Target, subunit HndA of a bacterial NADP-reducing hydrogenase: MVNQEIKEKIMGIIEKYQREKEKLVMILLEVQKLTDRNYIDMEWAKLIAEELKIPYTKVYDVITFYSMFSIKPRGKYVIEICKSAPCHVNKSKDVVKEFEEILNIKMGETTPDNLFTLQYTSCIGACDVAPAIKIGEKVYGNLNKEKIQQIVMDYRNNSI

Starting design, a 91-residue minibinder: GSNERMLEKIRKKFEEVDPDDEYSVEEVFSLIMYMMMMMDMSKNEIRELLKIVRELREKVKNAKNLSEEIKKMHLETIEKMEKKLKAELAQ

Predicted complex (target, then binder):
């Protein structure tokens, strides 16, 4: 069941694209940004499928095909840690451990306050400043425990 | 509608694409994904779509005013499209 406020926003987005089926990806991209959770709820996908007269399974296939979409709620700040071996894999493991300890979650999880999600990503092009992470458009390099703590603290303070 | 009309829409949007504009590229992606996932394509239609996907890759590779992150995400999406179309062509 879709919250009425969210439903009205989804309907507005669908009408913005003139209910055109071939605009499904554009509709989904905007819908994913409706909340700070950066995901597409299953009930939202069902509503979109119903309104566009597309089988739900086809909408689900599109969502799972395009890696920019997520069906699981993510944190407001998605911390992306490079998995690539050329970027000093052992140092990346240390970074993962530090974030897991500071945030008290495991890789792939979201903090209980819904502020942070930890996830792996493809190479972020910052091998010369490894160990590095990305949050949104920002790259943070030459990471150590102190810098990681400061990054987390800065983002927590800005979430108010 | 017919597959030919969708291919024509894709060609037209592709001719207008600005590879330095994230939204412009995503509009082309939306039409291509719709055809790939919602329509039954003949082998000739798959080959035509593959040509467009390959040309789109070259345009995105040569983009000069797009962040490396967005460029990389677009190229990854293009690679997935190409792999899917090749797999369908081999059936």
């Amino acid at each position: 069941m879709v919250n009425q406020e969210i439903k009205e926003k989804i309907m507005g987005i669908i009408e913005k694209y003139q209910r055109e089926k071939e605009k499904l990806v554009m509709i989904l991209l905007e819908v994913q940004k409706l909340t700070d959770r950066n995901y597409i709820d299953m009930e939202w996908a069902k509503l979109i499928a119903e309104e566009l007269k597309i089988p739900y399974t086809k909408v689900y296939d599109v969502i799972t095909f395009y890696s920019m979409f997520s069906i699981k709620p993510r944190g407001k700040y998605v911390i992306e840690i490079c998995k690539s071996a050329p970027c000093h894999v052992n140092k990346s493991k240390d970074v993962v451990k530090e974030f897991e300890e500071i945030l008290n979650i495991k890789m792939g999880e979201t903090t209980p306050d819904n502020l942070f999600t930890l996830q792996y990503t493809s190479c972020i092009g910052a091998c010369d400043v490894a160990p590095a992470i990305k949050i949104g458009e920002k790259v943070y390099g030459n990471l150590n425990k102190e810098k990681i703590q400061q990054i987390v603290m800065d983002y927590r303070n800005n979430s108010i | 509608g017919s597959n030919e009309r969708m291919l024509e829409k894709i060609r037209k949007k592709f001719e207008e694409v600005d590879p330095d504009d994230e939204y412009s590229v995503e509009e082309v992606f939306s039409l291509i994904m719709y055809m790939m996932m919602m329509m039954d394509m003949s082998k000739n239609e798959i080959r035509e779509l593959l040509k467009i996907v390959r040309e789109l890759r070259e345009k995105v590779k040569n983009a000069k005013n797009l962040s490396e992150e967005i460029k990389k995400m677009h190229l990854e999406t293009i690679e997935k499209m190409e792999k899917k179309l090749k797999a369908e062509l081999a059936q």

The site is largely helical. It combines a hydrophobic patch, including target Val25, Met26, Val62, Phe65, Tyr66 and Met68, with charged residues such as Glu22, Lys58 and Glu80. The binder meets it mainly through helices 2 and 4, and the starting design is the first lead. Every structure and every effect of a swap described here is computed, not measured.

## Variant 1

E26V with M73F ranks lower than the starting design. On binder helix 2, Glu26 lies against target Met26 and Leu29, whereas the shorter valine reaches only Met26. On helix 4, Phe73 meets target Met68 as methionine did. Binder Tyr23 and Ser30 also lose touch with Met26, so thinner packing there may explain the drop.

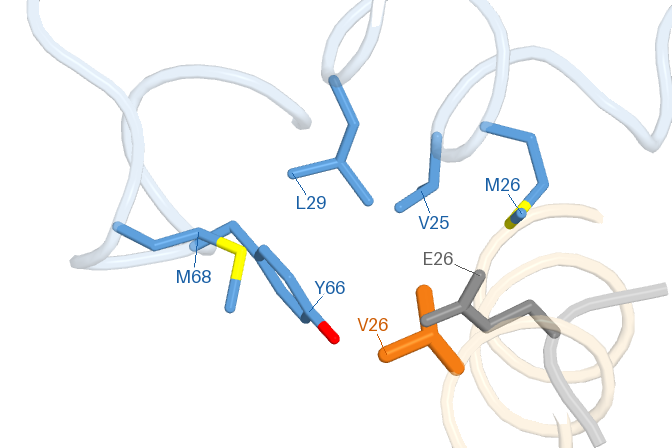
E26V near target Met26, Leu29 and Tyr66, with the old side chain gray, the new one orange and target residues blue. The close-ups each come from a single predicted structure, whose polar contacts are dashed; the text follows the consensus of the predictions, so the two can differ.

## Variant 2

The predicted effect of E26F, M33F and M73E is negative. Binder Met33 normally sits against target Val25, Phe65 and Tyr66. Rigid rings at positions 26 and 33 could crowd the interface, and Glu73 would bring a charge to target Met68, but the variant has no reliable placement from which to judge.

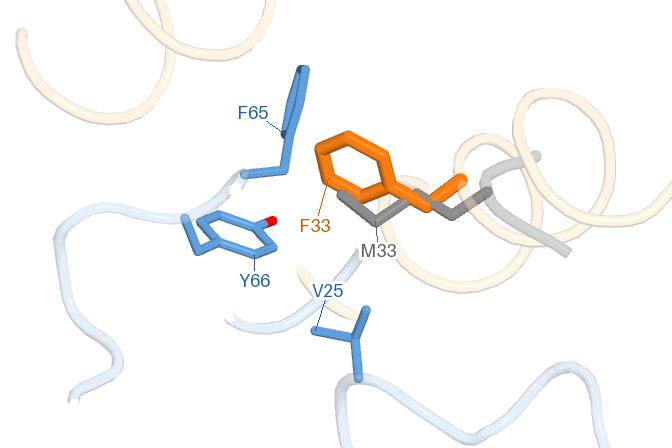
M33F with target Val25, Phe65 and Tyr66.

## Variant 3

F29L, S67L and M81F together rank far worse. In the current lead, binder Phe29 and Ser67 only graze target Tyr66 and Glu137, respectively, while Met81 rests on target Phe65. The new complex is too uncertain to interpret, leaving the responsible swap unknown.

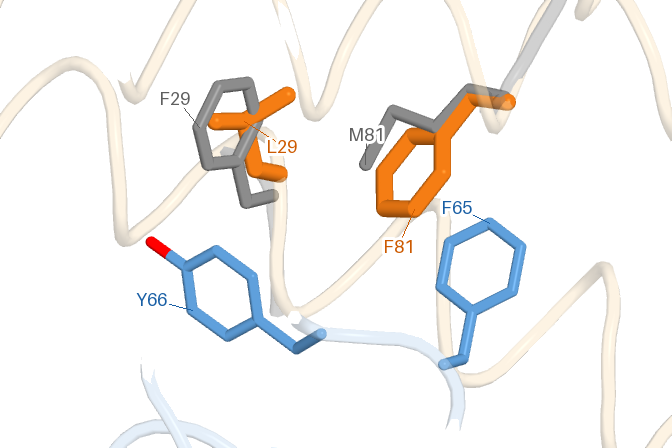
M81F and F29L, overlaid on the earlier pose, with target Phe65 and Tyr66.

## Variant 4

With M33Y alone, predicted affinity is far lower, and no dependable binding arrangement emerges. Tyrosine is bulkier and stiffer than methionine and carries a polar hydroxyl. It probably cannot fit the hydrophobic space among target Val25, Phe65 and Tyr66.

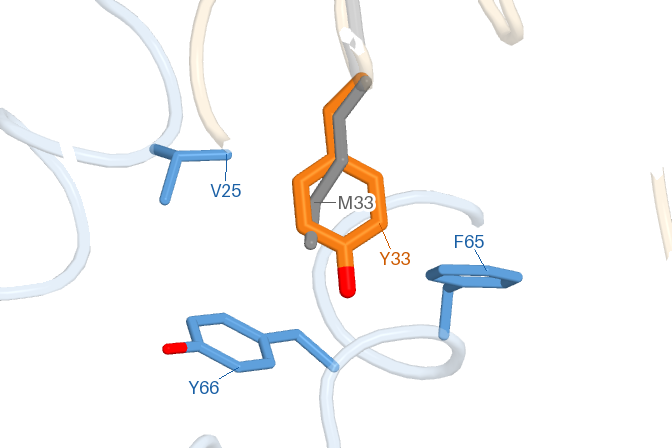
M33Y, overlaid on the earlier pose, with target Val25, Phe65 and Tyr66.

## Variant 5

M38E plus E76L ranks far lower. The swaps replace binder Met38, which packs against target Ile54 and Lys58, and Glu76, which hydrogen-bonds to target Ser122. Either a charge beside Ile54 or the loss of a polar partner could be costly, and the uncertain pose does not distinguish them.

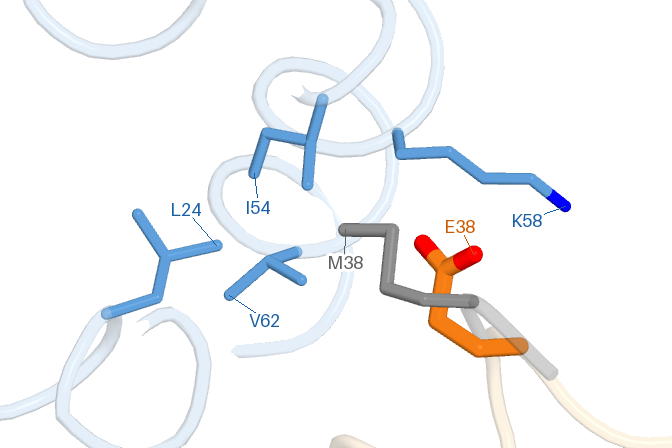
M38E with target Leu24, Ile54, Lys58 and Val62.

## Variant 6

E26R, Y34I and E76Q leave the rank about the same. Binder Arg26 keeps target Met26 but trades Leu29 for Met68, Ile34 keeps target Lys21 but trades Glu22 for Leu24, and Gln76 preserves the hydrogen bond to target Ser122. Gains and losses elsewhere may also cancel. The starting design remains the current lead.

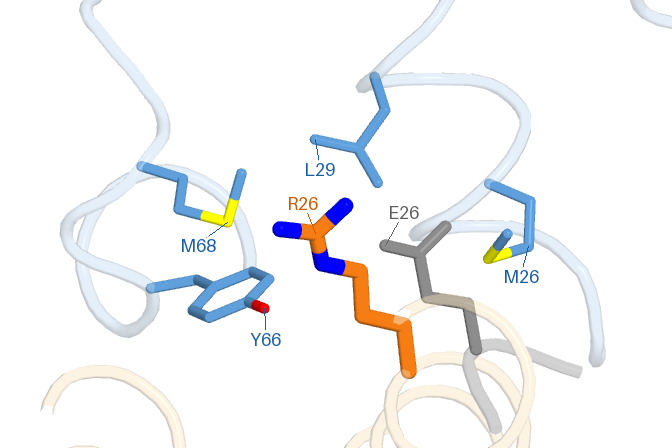
E26R with target Met26, Leu29, Tyr66 and Met68.

## Variant 7

E26Q with M73L ranks higher. Binder Gln26 retains the packing against target Met26 and Leu29 and adds a hydrogen bond to Tyr66, while Leu73 maintains contact with target Met68. A neutral amide plausibly suits this hydrophobic setting better than a carboxylate, although the leucine may contribute too. The salt bridge from binder Glu69 to target Lys134 disappears. Both swaps carry forward into the current lead.

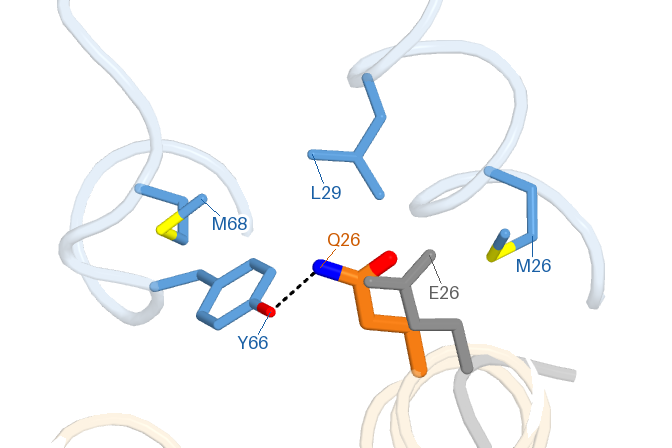
E26Q with target Met26, Leu29, Tyr66 and Met68.

## Variant 8

Combining M33Y and T77F has a strongly negative predicted effect, with no trustworthy pose. Binder Met33 and Thr77 both touch target Tyr66, so the swaps direct new rings at the same aromatic surface. Because M33Y alone was already very unfavorable, little can be inferred about Phe77.

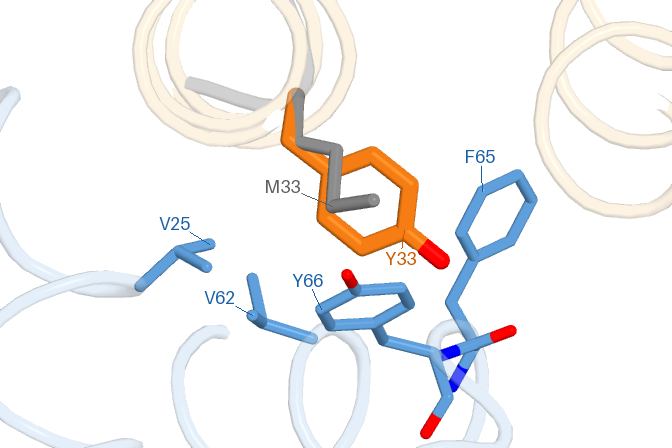
M33Y, overlaid on the earlier pose, with target Val25, Val62, Phe65 and Tyr66.

## Variant 9

S30V with M81R ranks far worse than the current lead. Binder Ser30 fits against target Val25 and Met26 and hydrogen-bonds to the backbone of Glu22. Valine removes that hydroxyl and adds bulk, while Arg81 would place a charge by target Phe65. Either could be responsible, as the complex is not modelled with confidence.

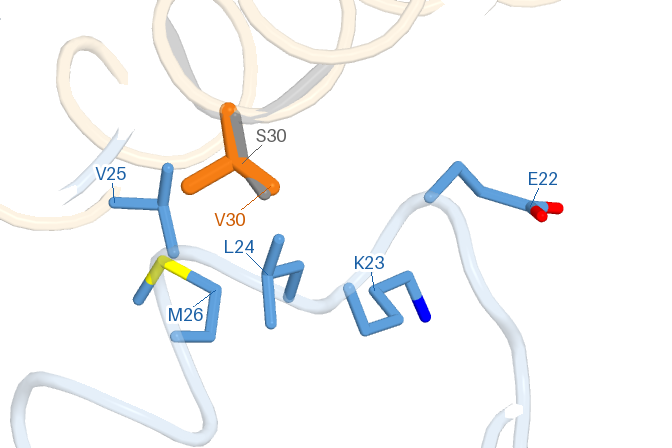
S30V, overlaid on the earlier pose, with target Glu22, Lys23, Leu24, Val25 and Met26.

## Variant 10

T77Q leaves predicted affinity essentially unchanged. Like threonine, binder Gln77 lies against target Tyr66, and its amide also hydrogen-bonds to the backbone of target Ser67. Meanwhile binder Gln26 loses its bond to Tyr66, perhaps offsetting the gain. The swap is not kept.

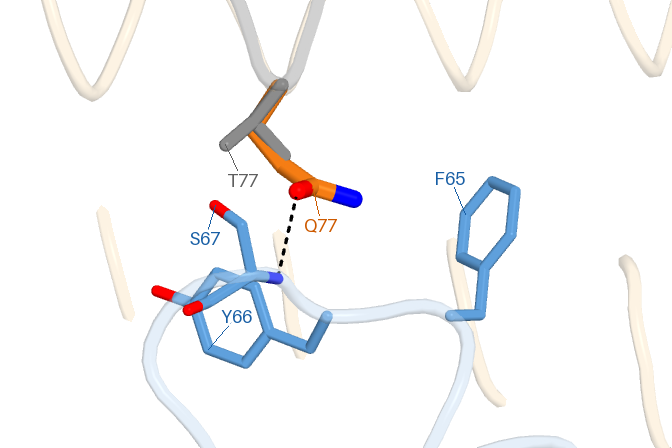
T77Q with target Phe65, Tyr66 and Ser67.

## Variant 11

Predicted affinity is higher with M33I. Binder Ile33 keeps target Val25 and Tyr66 and exchanges Phe65 for Val62. The pose shifts, bringing binder Met37 against target Leu24, Ile54 and Lys58, at the expense of contacts that include the hydrogen bond from binder Gln26 to Tyr66. A compact, branched hydrophobe seems to seat helix 2 better than methionine or the much larger tyrosine. This variant becomes the current lead.

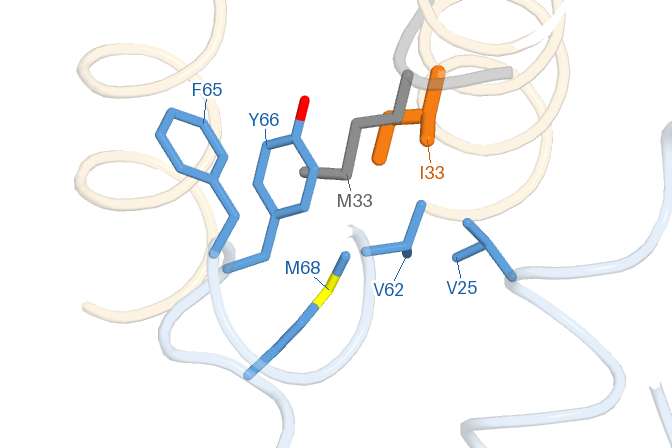
M33I with target Val25, Val62, Phe65, Tyr66 and Met68.

## Variant 12

K9E, E69R and K84F together rank lower. On binder helix 1, Glu9 gives up the salt bridge that lysine made with target Glu22. Arg69 removes a like-charge pairing with target Glu80 and bridges to Glu137, but sits near the positive Lys134. Phe84 touches target Phe65, as lysine did. Binder Gln26 and Ser30 also lose contacts, so weakening around target Glu22 and Met26 is a possible cause.

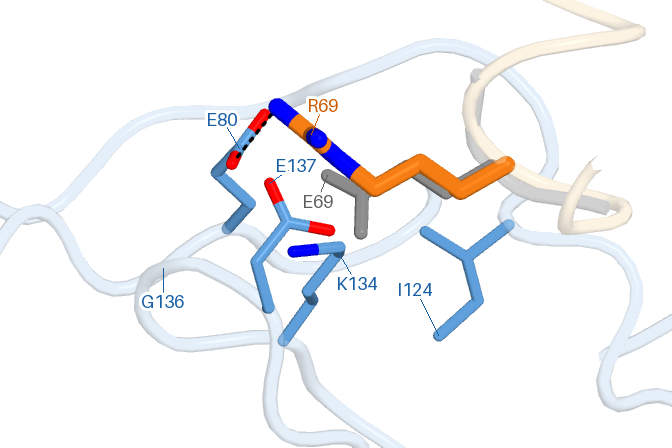
E69R, with the old binder overlaid on the new pose, near target Glu80, Lys134 and Glu137.

## Variant 13

For M37W with L73F, the predicted effect is negative. Binder Trp37 gains target Asp61, Phe65 and Tyr66, but abandons methionine's packing against Leu24, Ile54 and Lys58 and the backbone hydrogen bond to Lys58. Phe73 engages target Met68 more fully than leucine does. The added aromatic contacts apparently do not make up for what is lost, though neither swap is tested alone.

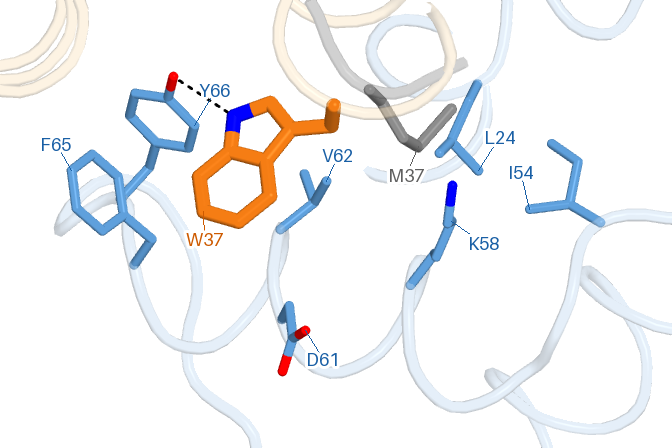
M37W with target Leu24, Ile54, Lys58, Asp61, Val62, Phe65 and Tyr66.

## Variant 14

A variant with I33D, E69S and K80G ranks far lower and has no well-defined pose. Binder Asp33 would bury a charge among target Val25, Val62 and Tyr66. Gly80 removes the lysine that lies on target Phe65 and Tyr66 and hydrogen-bonds to the Phe65 backbone. Both are plausible liabilities that would mask any benefit of Ser69 near target Glu80.

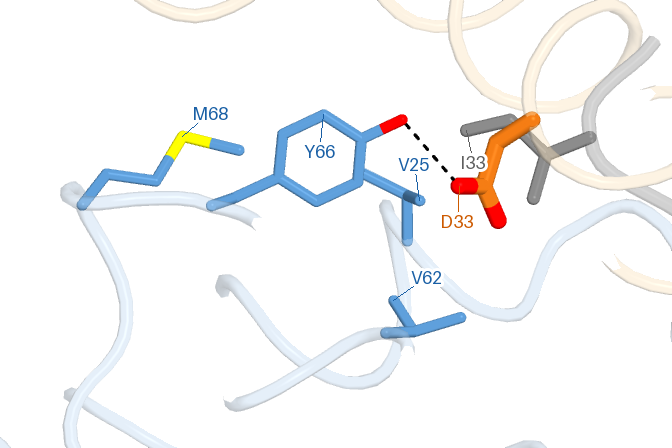
I33D with target Val25, Val62, Tyr66 and Met68.

## Variant 15

Q26N, S30G and E69R together rank better. Binder Asn26 holds target Met26 and Leu29 and restores the hydrogen bond to Tyr66. Gly30 gives up serine's bonds to the target backbone and only brushes Val25, possibly leaving room for the shift in pose that occurs. Arg69 turns repulsion from target Glu80 into a salt bridge, despite the nearby target Arg74.

Binder Phe29 now meets target Tyr66 and Ile33 meets Phe65, while Met37 loses some packing. Since E69R also appeared in the lower-ranking variant 12, with different partners, the gain can only be assigned to the set. All three swaps enter the current lead.

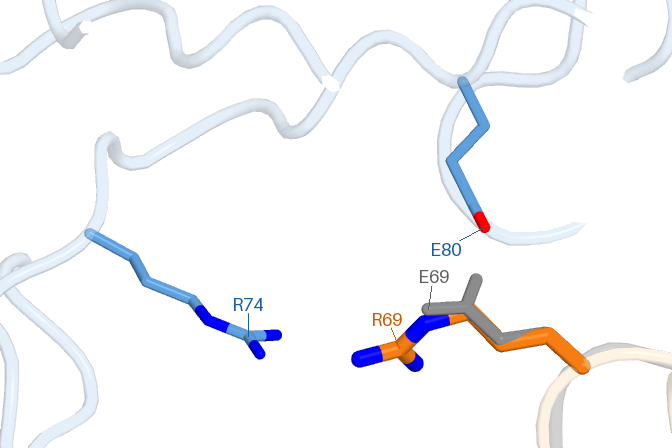
E69R, with the old binder overlaid on the new pose, near target Arg74 and Glu80.

## Variant 16

Predicted affinity is far lower with Y34E and S67H. The ring of binder Tyr34 lies along target Lys21 and Glu22, whereas glutamate hardly reaches either and brings a negative charge toward Glu22. Binder His67 adds a hydrogen bond to target Glu137, but Ile33 loses target Tyr66 and His74 loses Met68. The new peripheral bond seems a poor exchange for this packing.

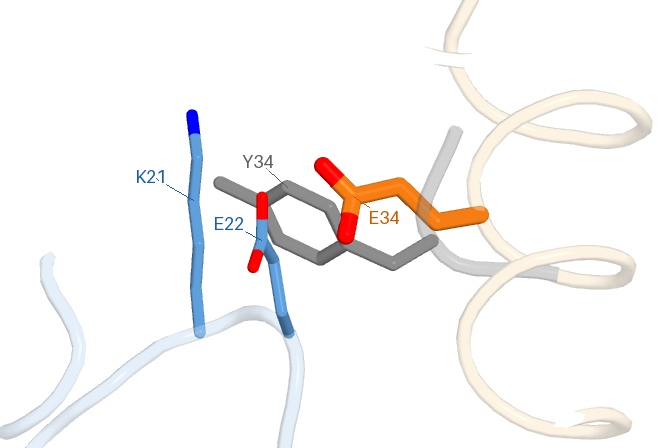
Y34E with target Lys21 and Glu22.

## Variant 17

E76Q makes no appreciable difference to the rank. Binder Glu76 hydrogen-bonds to target Ser67 in the current lead, while glutamine makes only marginal contact. That bond therefore appears to contribute little, and Glu76 stays.

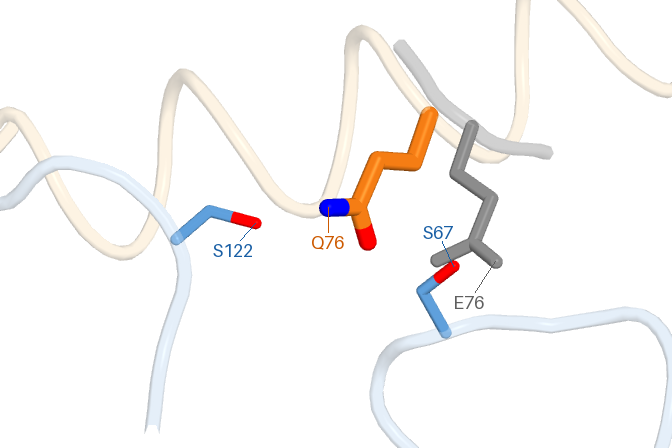
E76Q with target Ser67 and Ser122.

## Variant 18

M38S ranks worse. Binder Met38 reaches target Ile54 and Lys58, but the short, polar serine makes no stable contact with the target. With only one swap involved, the likely cost is the lost hydrophobic packing, and Met38 is retained.

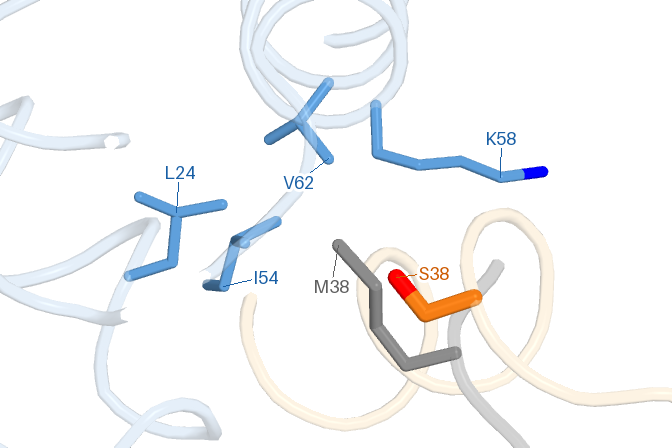
M38S with target Leu24, Ile54, Lys58 and Val62.

## The final design and the site's preferences

The best design is variant 15, which differs from the start by E26N, S30G, M33I, E69R and M73L. It ranks far higher than the starting design, and its interface is predicted with confidence.

Final sequence: GSNERMLEKIRKKFEEVDPDDEYSVNEVFGLIIYMMMMMDMSKNEIRELLKIVRELREKVKNAKNLSERIKKLHLETIEKMEKKLKAELAQ

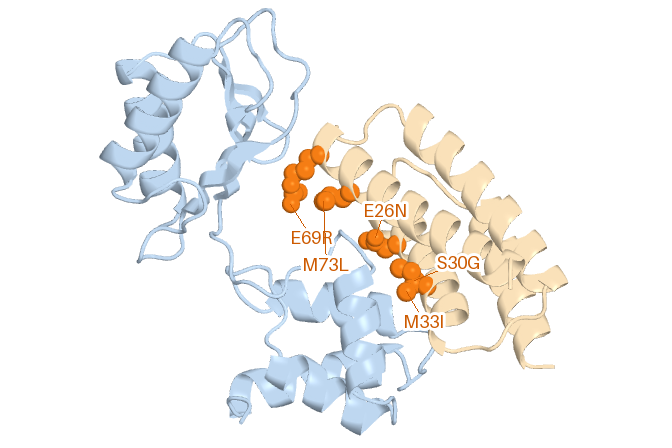
The whole final complex, with the target pale blue, the binder pale orange and side chains that differ from the start as orange spheres.

The predictions favor a hydrophobic core on binder helix 2. The clearest preferences, from single swaps, are a compact aliphatic residue at position 33, against target Val25, Val62, Phe65 and Tyr66, and a long hydrophobic one at 38, reaching Ile54 and Lys58. Evidence from combined swaps supports a neutral amide at binder position 26, very little bulk at 30, tyrosine at 34 and methionine at 37.

On binder helix 4, the favored design places Leu73 on target Met68, and Thr77, Lys80 and Met81 around target Phe65. Positions 76 and 77 tolerate glutamine. At the edges, positive binder residues at 9 and 69 complement target Glu22 and Glu80, although neither is tested in isolation.

The predictions argue against tyrosine at binder position 33 and serine at 38. Less certainly, they disfavor phenylalanine at 33 or 73, tryptophan at 37, and acidic residues at 9, 33, 34 or 38. Overall, they favor a close hydrophobic fit over added bulk or an extra hydrogen bond.